The target was a TfoX N-terminal domain-containing protein from Comamonadaceae, a bacterial family; the sequence may be one domain of a longer protein. TfoX proteins are best known as regulators of DNA uptake in bacteria.

Target sequence: MPARPIAPETLRLIGAVQDALAERLGAQATVEERTLFGCHAFMVDGKLCLAVKGEDLLVRLPPQDHAATAEQPAVRELDSRGGMPGYFWVEPAGYATRAQWEHWVDAALAYNPRAKASPRRRKK

The site was formed by helical residues Glu9, Arg12, Leu13, Ala16, Asp19, Glu23, Pro92, Ala93, Arg98, Ala99, Trp101 and Glu102, together with loop residues Glu55, Ala74, Glu91, Tyr95, Ala96 and Thr97. It was a mixed surface. Acidic side chains lay around two arginines, Arg12 and Arg98, while Pro92, Ala93, Tyr95, Ala96 and Trp101 offered a mostly apolar patch. All structures and outcomes described here were computed, and none was measured in a laboratory.

The binder was an antibody Fv, with residues numbered sequentially along each chain.

Starting design, heavy and light variable domains: VH: EVQLVESGGGLVQPGGSLRLSCAASGFNFGYYTMSWVRQAPGKGPEWVANIIGEIKITHYVDSVKGRFTISRDNAKNSLYLQMNSLRAEDTAVYYCARIQFVDLDFDYWGQGTLVTVSS VL: DIQMTQSPSSLSASVGDRVTVTCRASEFISKSVNWYQQKPGKAPKVLIYAASKLQSGVPSRFSGSGSGTDFTLTISSLQPEDFATYYCQQGYSYPLTFGQGTKLEIK

In the starting model, the third heavy-chain loop supplied much of the contact. Heavy Phe101 lay against the target's Tyr95, Ala96 and Trp101, and heavy Val102 against Ala16 and Trp101. Heavy Asp103 and Asp105 formed salt bridges with the target's Arg98 and Arg12, and heavy Arg98 formed one with Glu9. From the light chain, Ser32 hydrogen-bonded to the target's Arg98, Tyr92 packed on that same arginine, Tyr49 packed on Arg12, and Lys53 paired with Asp19. This design was the first reference.

The first step was the light-chain mutation Ser30His, in the first light loop. Ser30 made only a marginal contact with the target's Glu23. The mutation was predicted to be damaging, and the reference was kept. The model did not settle on a reliable placement for His30, so no new contact could be read. Histidine is much bulkier than serine, which may have made it harder to fit there.

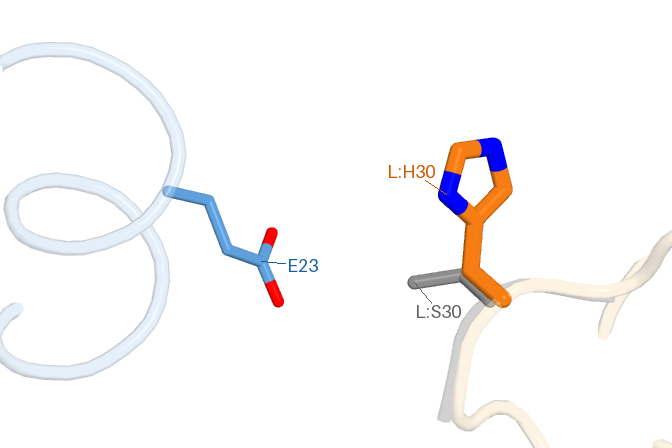
Light Ser30His, with the variant laid onto the earlier design's pose; the old side chain is gray, the new one orange and the target's Glu23 blue. These views use one predicted model apiece and draw its polar contacts as dashes; the text follows the consensus of the predictions, so the two can differ.

The next step changed the second heavy loop, with the mutation Ile57Thr. Ile57 had no steady contact with the target. Even so, the change was predicted to be advantageous, and Thr57 was carried into the new reference. Thr57 had no steady target contact either, so the contacts do not explain the gain.

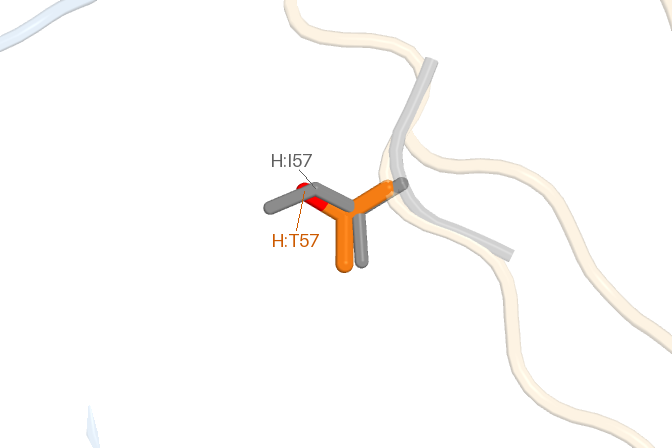
Heavy Ile57Thr, with no target residue close enough to be drawn.

Two light-chain mutations were then made together: Gln55Asn, in the second loop, and Tyr92Leu, in the third. Gln55 hydrogen-bonded to the target's Arg12, and Tyr92 packed on the target's Arg98. The pair was predicted to be strongly damaging and was dropped. No dependable arrangement of the complex emerged, so neither new residue could be assigned contacts. Leucine lacks the aromatic ring that tyrosine had laid against the arginine, a plausible part of the loss, but the step could not separate the two changes.

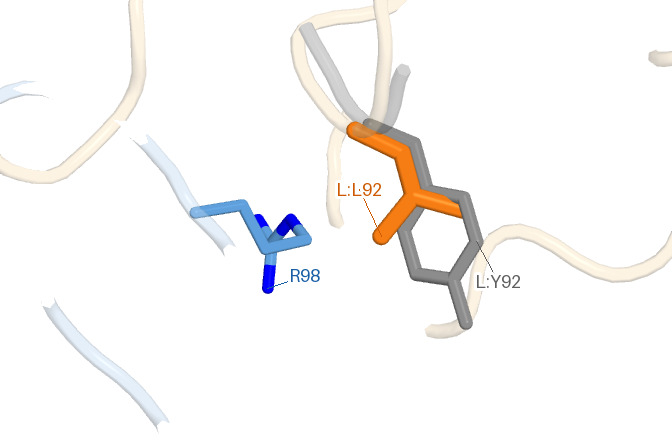
Light Tyr92Leu, with the variant laid onto the earlier design's pose and the target's Arg98 shown.

The following step paired two heavy-chain mutations, Tyr31Arg in the first loop and Val102Met in the third. Tyr31 packed on the target's Glu55 and Pro92, and Val102 on Ala16 and Trp101. Together they were predicted to be advantageous, and both were carried forward. Arg31 formed a salt bridge with the target's Asp56, though it also came near the like-charged Arg76. Met102 packed on Arg98 and Trp101, and its backbone hydrogen-bonded with the backbone of Ala96 and Arg98. Heavy Phe101 gained contact with Arg12 and Ala16, while heavy Ile52 lost Ala96 and light Tyr92 lost Arg98. A positive charge beside acidic residues probably helped, but the credit cannot be divided between the two mutations.

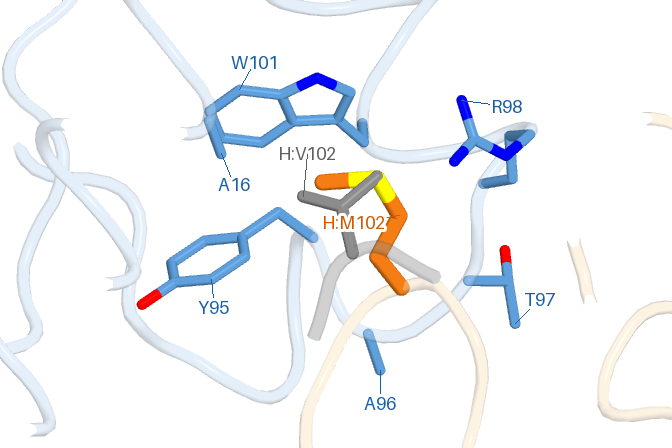
Heavy Val102Met, with the target's Ala16, Tyr95, Ala96, Thr97, Arg98 and Trp101 shown.

Heavy position 102 was then changed alone, by the mutation Met102Ile. Met102 held the backbone hydrogen bonds and the packing just described. This mutation, too, was predicted to be advantageous, and Ile102 entered the reference. It kept every one of those contacts. Around it, heavy Phe101 gave up Arg12, Leu13 and Ala16 and moved onto Pro92, while light Lys31 came close to the like-charged Arg98. Isoleucine is less flexible than methionine and may have held the same apolar contact at a lower cost.

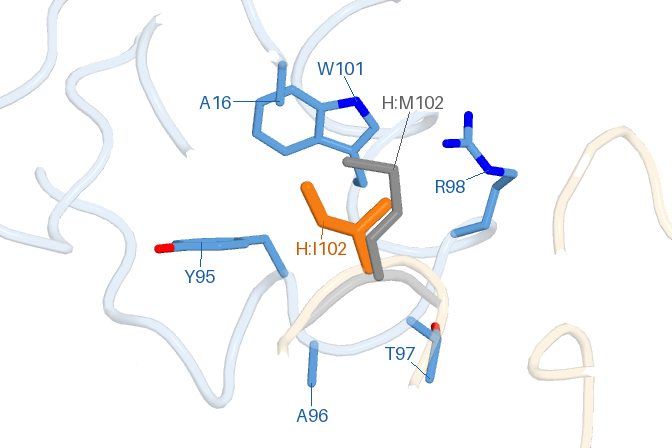
Heavy Met102Ile, with the target's Ala16, Tyr95, Ala96, Thr97, Arg98 and Trp101 shown.

Another heavy-chain pair followed: Ile55Val, in the second loop, and Ile102Leu. Ile55 packed on the target's Ala93, and Ile102 made the contacts kept in the previous step. The pair was predicted to be damaging, and the reference stood. Val55 had no steady target contact. Leu102 still packed on Arg98 and Trp101 but kept only a backbone hydrogen bond to Arg98, losing the one with Ala96. Heavy Phe101 exchanged Pro92 for Leu13, Ala16 and Trp101. Valine is smaller than isoleucine, which may explain the lost contact at 55, but either mutation could have caused the decline.

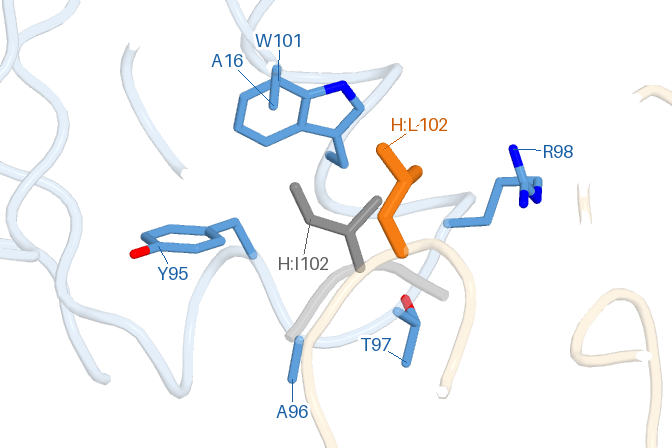
Heavy Ile102Leu, with the target's Ala16, Tyr95, Ala96, Thr97, Arg98 and Trp101 shown.

Attention moved to the first light loop, with the mutation Ser32Lys. Ser32 hydrogen-bonded to the target's Arg98. The change was predicted to be strongly damaging and was not kept. The whole pose shifted, and Lys32 found no steady target contact. Heavy Ile52 and Ile55 both came off Ala93, and heavy Phe101 left Pro92 for Trp101. Heavy Ile102 reached Ala16, and light Gln55 hydrogen-bonded to Arg12, but these gains did not compensate. Lysine and arginine are both positively charged, so repulsion is a likely reason.

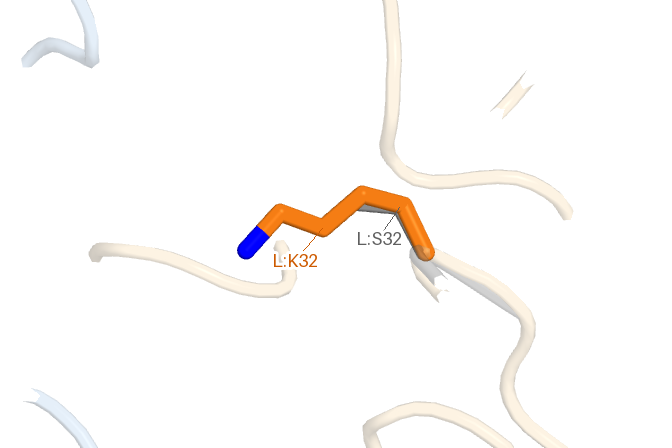
Light Ser32Lys, with the old binder laid onto the new pose and no target residue close enough to be drawn.

Next came two heavy-chain mutations, Arg31Lys in the first loop and Ile99Ala in the third. In the reference, Arg31 formed salt bridges with the target's Glu55 and Asp56 and packed on Pro92, whereas Ile99 had no steady target contact. The combination was predicted to be advantageous, and both residues joined the reference. Lys31 kept the salt bridge with Glu55, and Ala99 still touched nothing on the target. Heavy Ile52 gained Pro92, Thr57 gained Ala93 and Ile102 gained Tyr95, while heavy Arg98 lost its salt bridge with Glu9. Lysine preserved the positive charge, but the contacts do not show which mutation brought the improvement.

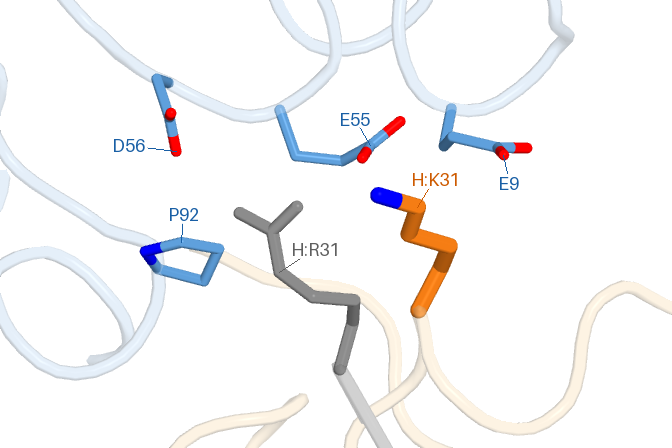
Heavy Arg31Lys, with the target's Glu9, Glu55, Asp56 and Pro92 shown.

A light-chain pair came after that, Tyr49Ser in the framework and Tyr92Phe in the third loop. Tyr49 packed on the target's Arg12. Tyr92 now packed on Arg98 and Ala99, and its backbone hydrogen-bonded to Thr97 and with the backbone of Ala99. The pair was predicted to be tolerated, with little change either way, so the reference was left as it was. Ser49 lost its target contact, while Phe92 retained all of the contacts of Tyr92. Nearby, heavy Lys31 packed on Glu9 and heavy Tyr32 hydrogen-bonded to Arg12, but heavy Gln100 lost Arg12. Phenylalanine keeps the aromatic ring and lacks only the hydroxyl, which suggests that the hydroxyl mattered little, unless one mutation masked the effect of the other.

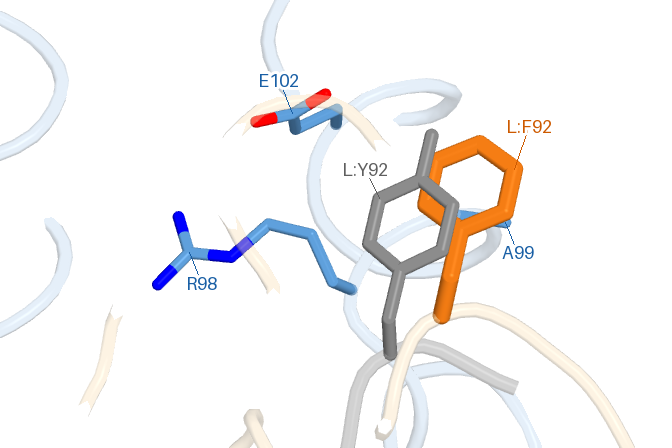
Light Tyr92Phe, with the target's Arg98, Ala99 and Glu102 shown.

The same two positions were then given leucine, as light Tyr49Leu and Tyr92Leu. The starting contacts were those of the previous step: Tyr49 on Arg12, and Tyr92 on Arg98 and Ala99 with its backbone hydrogen bonds. This time the prediction was strongly damaging, and the mutations were discarded. The modelled complex was too uncertain to give contacts for either leucine. Loss of the ring at 92 fits the result, although Tyr49Leu may have contributed.

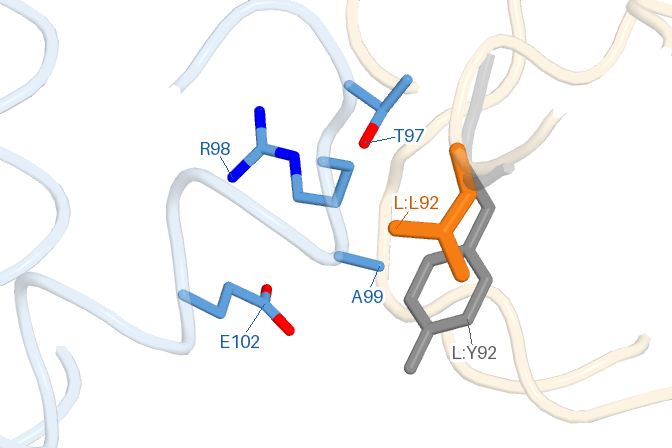
Light Tyr92Leu, with the variant laid onto the earlier design's pose and the target's Thr97, Arg98, Ala99 and Glu102 shown.

One mutation in each chain followed, heavy Asp103Glu and light Tyr94Asn, both in third loops. Asp103 formed a salt bridge with the target's Arg98, and Tyr94 packed on Thr97. Together they were predicted to be strongly damaging, and the reference did not change. The model offered no trustworthy pose to show what replaced those contacts. Glutamate has the same charge as aspartate but is longer, and asparagine lacks tyrosine's ring; either difference could have been at fault.

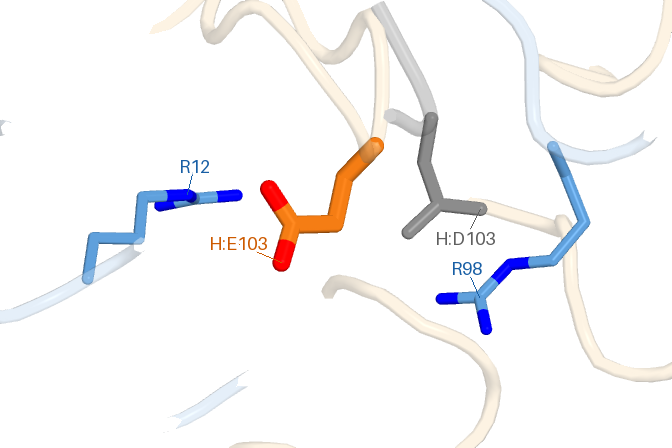
Heavy Asp103Glu, with the variant laid onto the earlier design's pose and the target's Arg12 and Arg98 shown.

Heavy Ile55Val was tried again, now with heavy Leu104Lys. Ile55 by this point only grazed the target's Ala74 and Glu91, whereas Leu104 packed on Ala96. The pair was predicted to be strongly damaging and was set aside. Neither new side chain could be placed with confidence. A charged lysine is poorly suited to an apolar contact with alanine, so Leu104Lys may have done much of the harm, but this was not isolated.

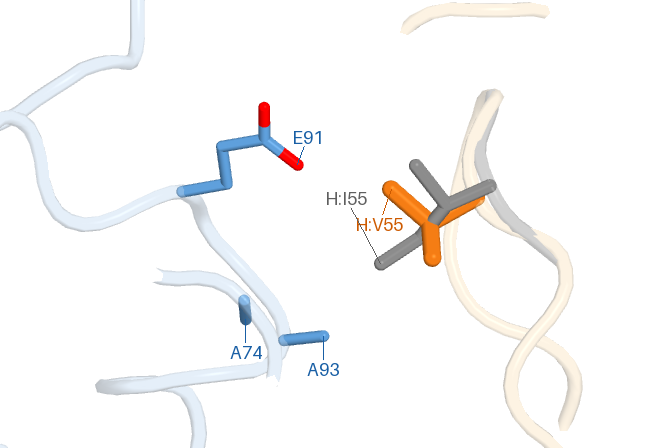
Heavy Ile55Val, with the variant laid onto the earlier design's pose and the target's Ala74, Glu91 and Ala93 shown.

Two neighbors in the third light loop were mutated next, Gly91Lys and Tyr92Leu. Gly91 hydrogen-bonded, backbone to backbone, with the target's Arg98, and Tyr92 had the contacts already described. Again the prediction was strongly damaging, and the reference remained. No reliable interface was modelled for either residue. Lysine would bring a second positive charge towards Arg98, a possible reason alongside the lost ring.

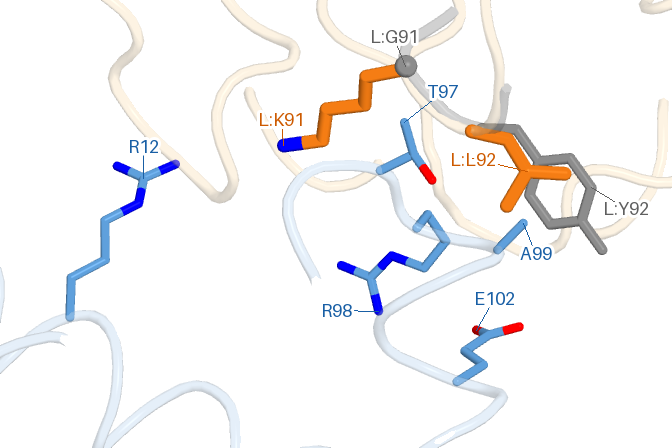
Light Gly91Lys and Tyr92Leu, with the variant laid onto the earlier design's pose and the target's Arg12, Thr97, Arg98, Ala99 and Glu102 shown.

The next pair spanned both chains, with heavy Tyr32Glu and light Ser32Gly, each in a first loop. Heavy Tyr32 hydrogen-bonded to and packed on the target's Glu9, and light Ser32 packed on Arg98. The two were predicted to be strongly damaging and were not carried forward. Their new contacts could not be determined. Glutamate would set one negative charge against another at Glu9, a likely cause, though the loss of the serine side chain cannot be excluded.

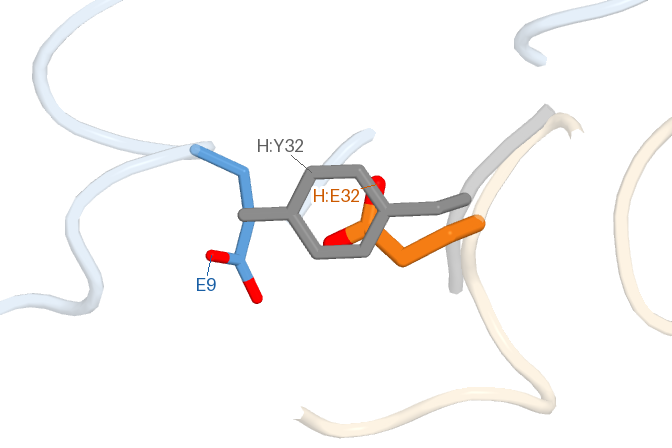
Heavy Tyr32Glu, with the variant laid onto the earlier design's pose and the target's Glu9 shown.

A single mutation, light Lys31Ile, was then made in the first light loop. Lys31 formed a salt bridge with the target's Glu23 and packed on Arg98, despite its like charge. The mutation was predicted to be strongly damaging, and Lys31 stayed. No confident arrangement was found for Ile31. Isoleucine has no charge with which to answer Glu23, which probably outweighed any relief from the nearby arginine.

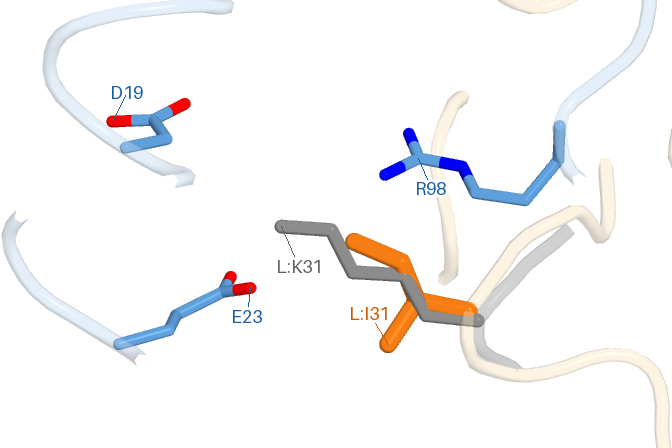
Light Lys31Ile, with the variant laid onto the earlier design's pose and the target's Asp19, Glu23 and Arg98 shown.

The best design overall was therefore the reference carrying heavy Tyr31Lys, Ile57Thr, Ile99Ala and Val102Ile relative to the start, with an unchanged light chain. It was predicted to be far better than the starting design, and its interface was modelled with confidence.

Best design, heavy and light variable domains: VH: EVQLVESGGGLVQPGGSLRLSCAASGFNFGKYTMSWVRQAPGKGPEWVANIIGEIKTTHYVDSVKGRFTISRDNAKNSLYLQMNSLRAEDTAVYYCARAQFIDLDFDYWGQGTLVTVSS VL: DIQMTQSPSSLSASVGDRVTVTCRASEFISKSVNWYQQKPGKAPKVLIYAASKLQSGVPSRFSGSGSGTDFTLTISSLQPEDFATYYCQQGYSYPLTFGQGTKLEIK

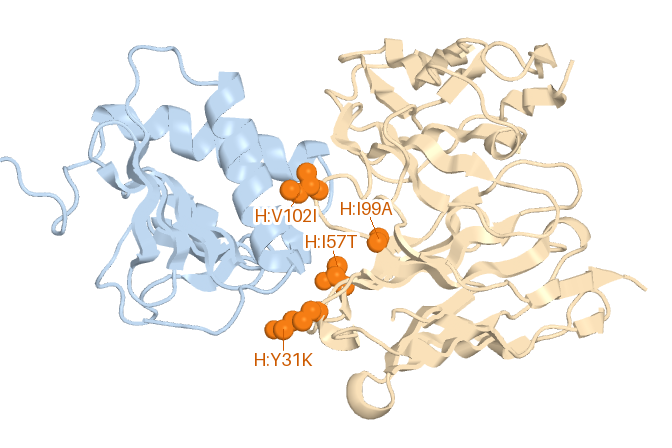
The whole final complex, with the target pale blue, the binder pale orange and the side chains that differ from the start as orange spheres.

Taken together, the predictions favored a binder that matched this target's charges around an apolar center. At heavy 102, a compact apolar side chain was preferred, packed on Tyr95, Arg98 and Trp101; isoleucine surpassed methionine when tested alone, while leucine fell short only in company with another mutation. Heavy Phe101 and Ile52 extended this patch over Pro92, and heavy Leu104 covered Ala96, where lysine appeared unsuitable. Heavy 31 seemed to want a positive charge facing Glu55, although both changes there came with partners.

The target's arginines called for acids and aromatic rings: heavy Asp105 on Arg12, heavy Asp103 on Arg98, and an aromatic residue at light 92. Phenylalanine was tolerated there, whereas leucine appeared only in strongly damaging combinations. Light Tyr49 looked less critical, since serine was tolerated alongside Phe92. Light Lys31 was best kept opposite Glu23, and light Ser30 and Ser32 were best left small and uncharged. The clearest things to avoid were lysine at light 32, close to Arg98, and the loss of charge at light 31; an acid at heavy 32, facing Glu9, was a probable third. Finally, heavy Ile57Thr was a reminder that a residue without steady contact could still matter to the prediction, for reasons the contacts did not reveal.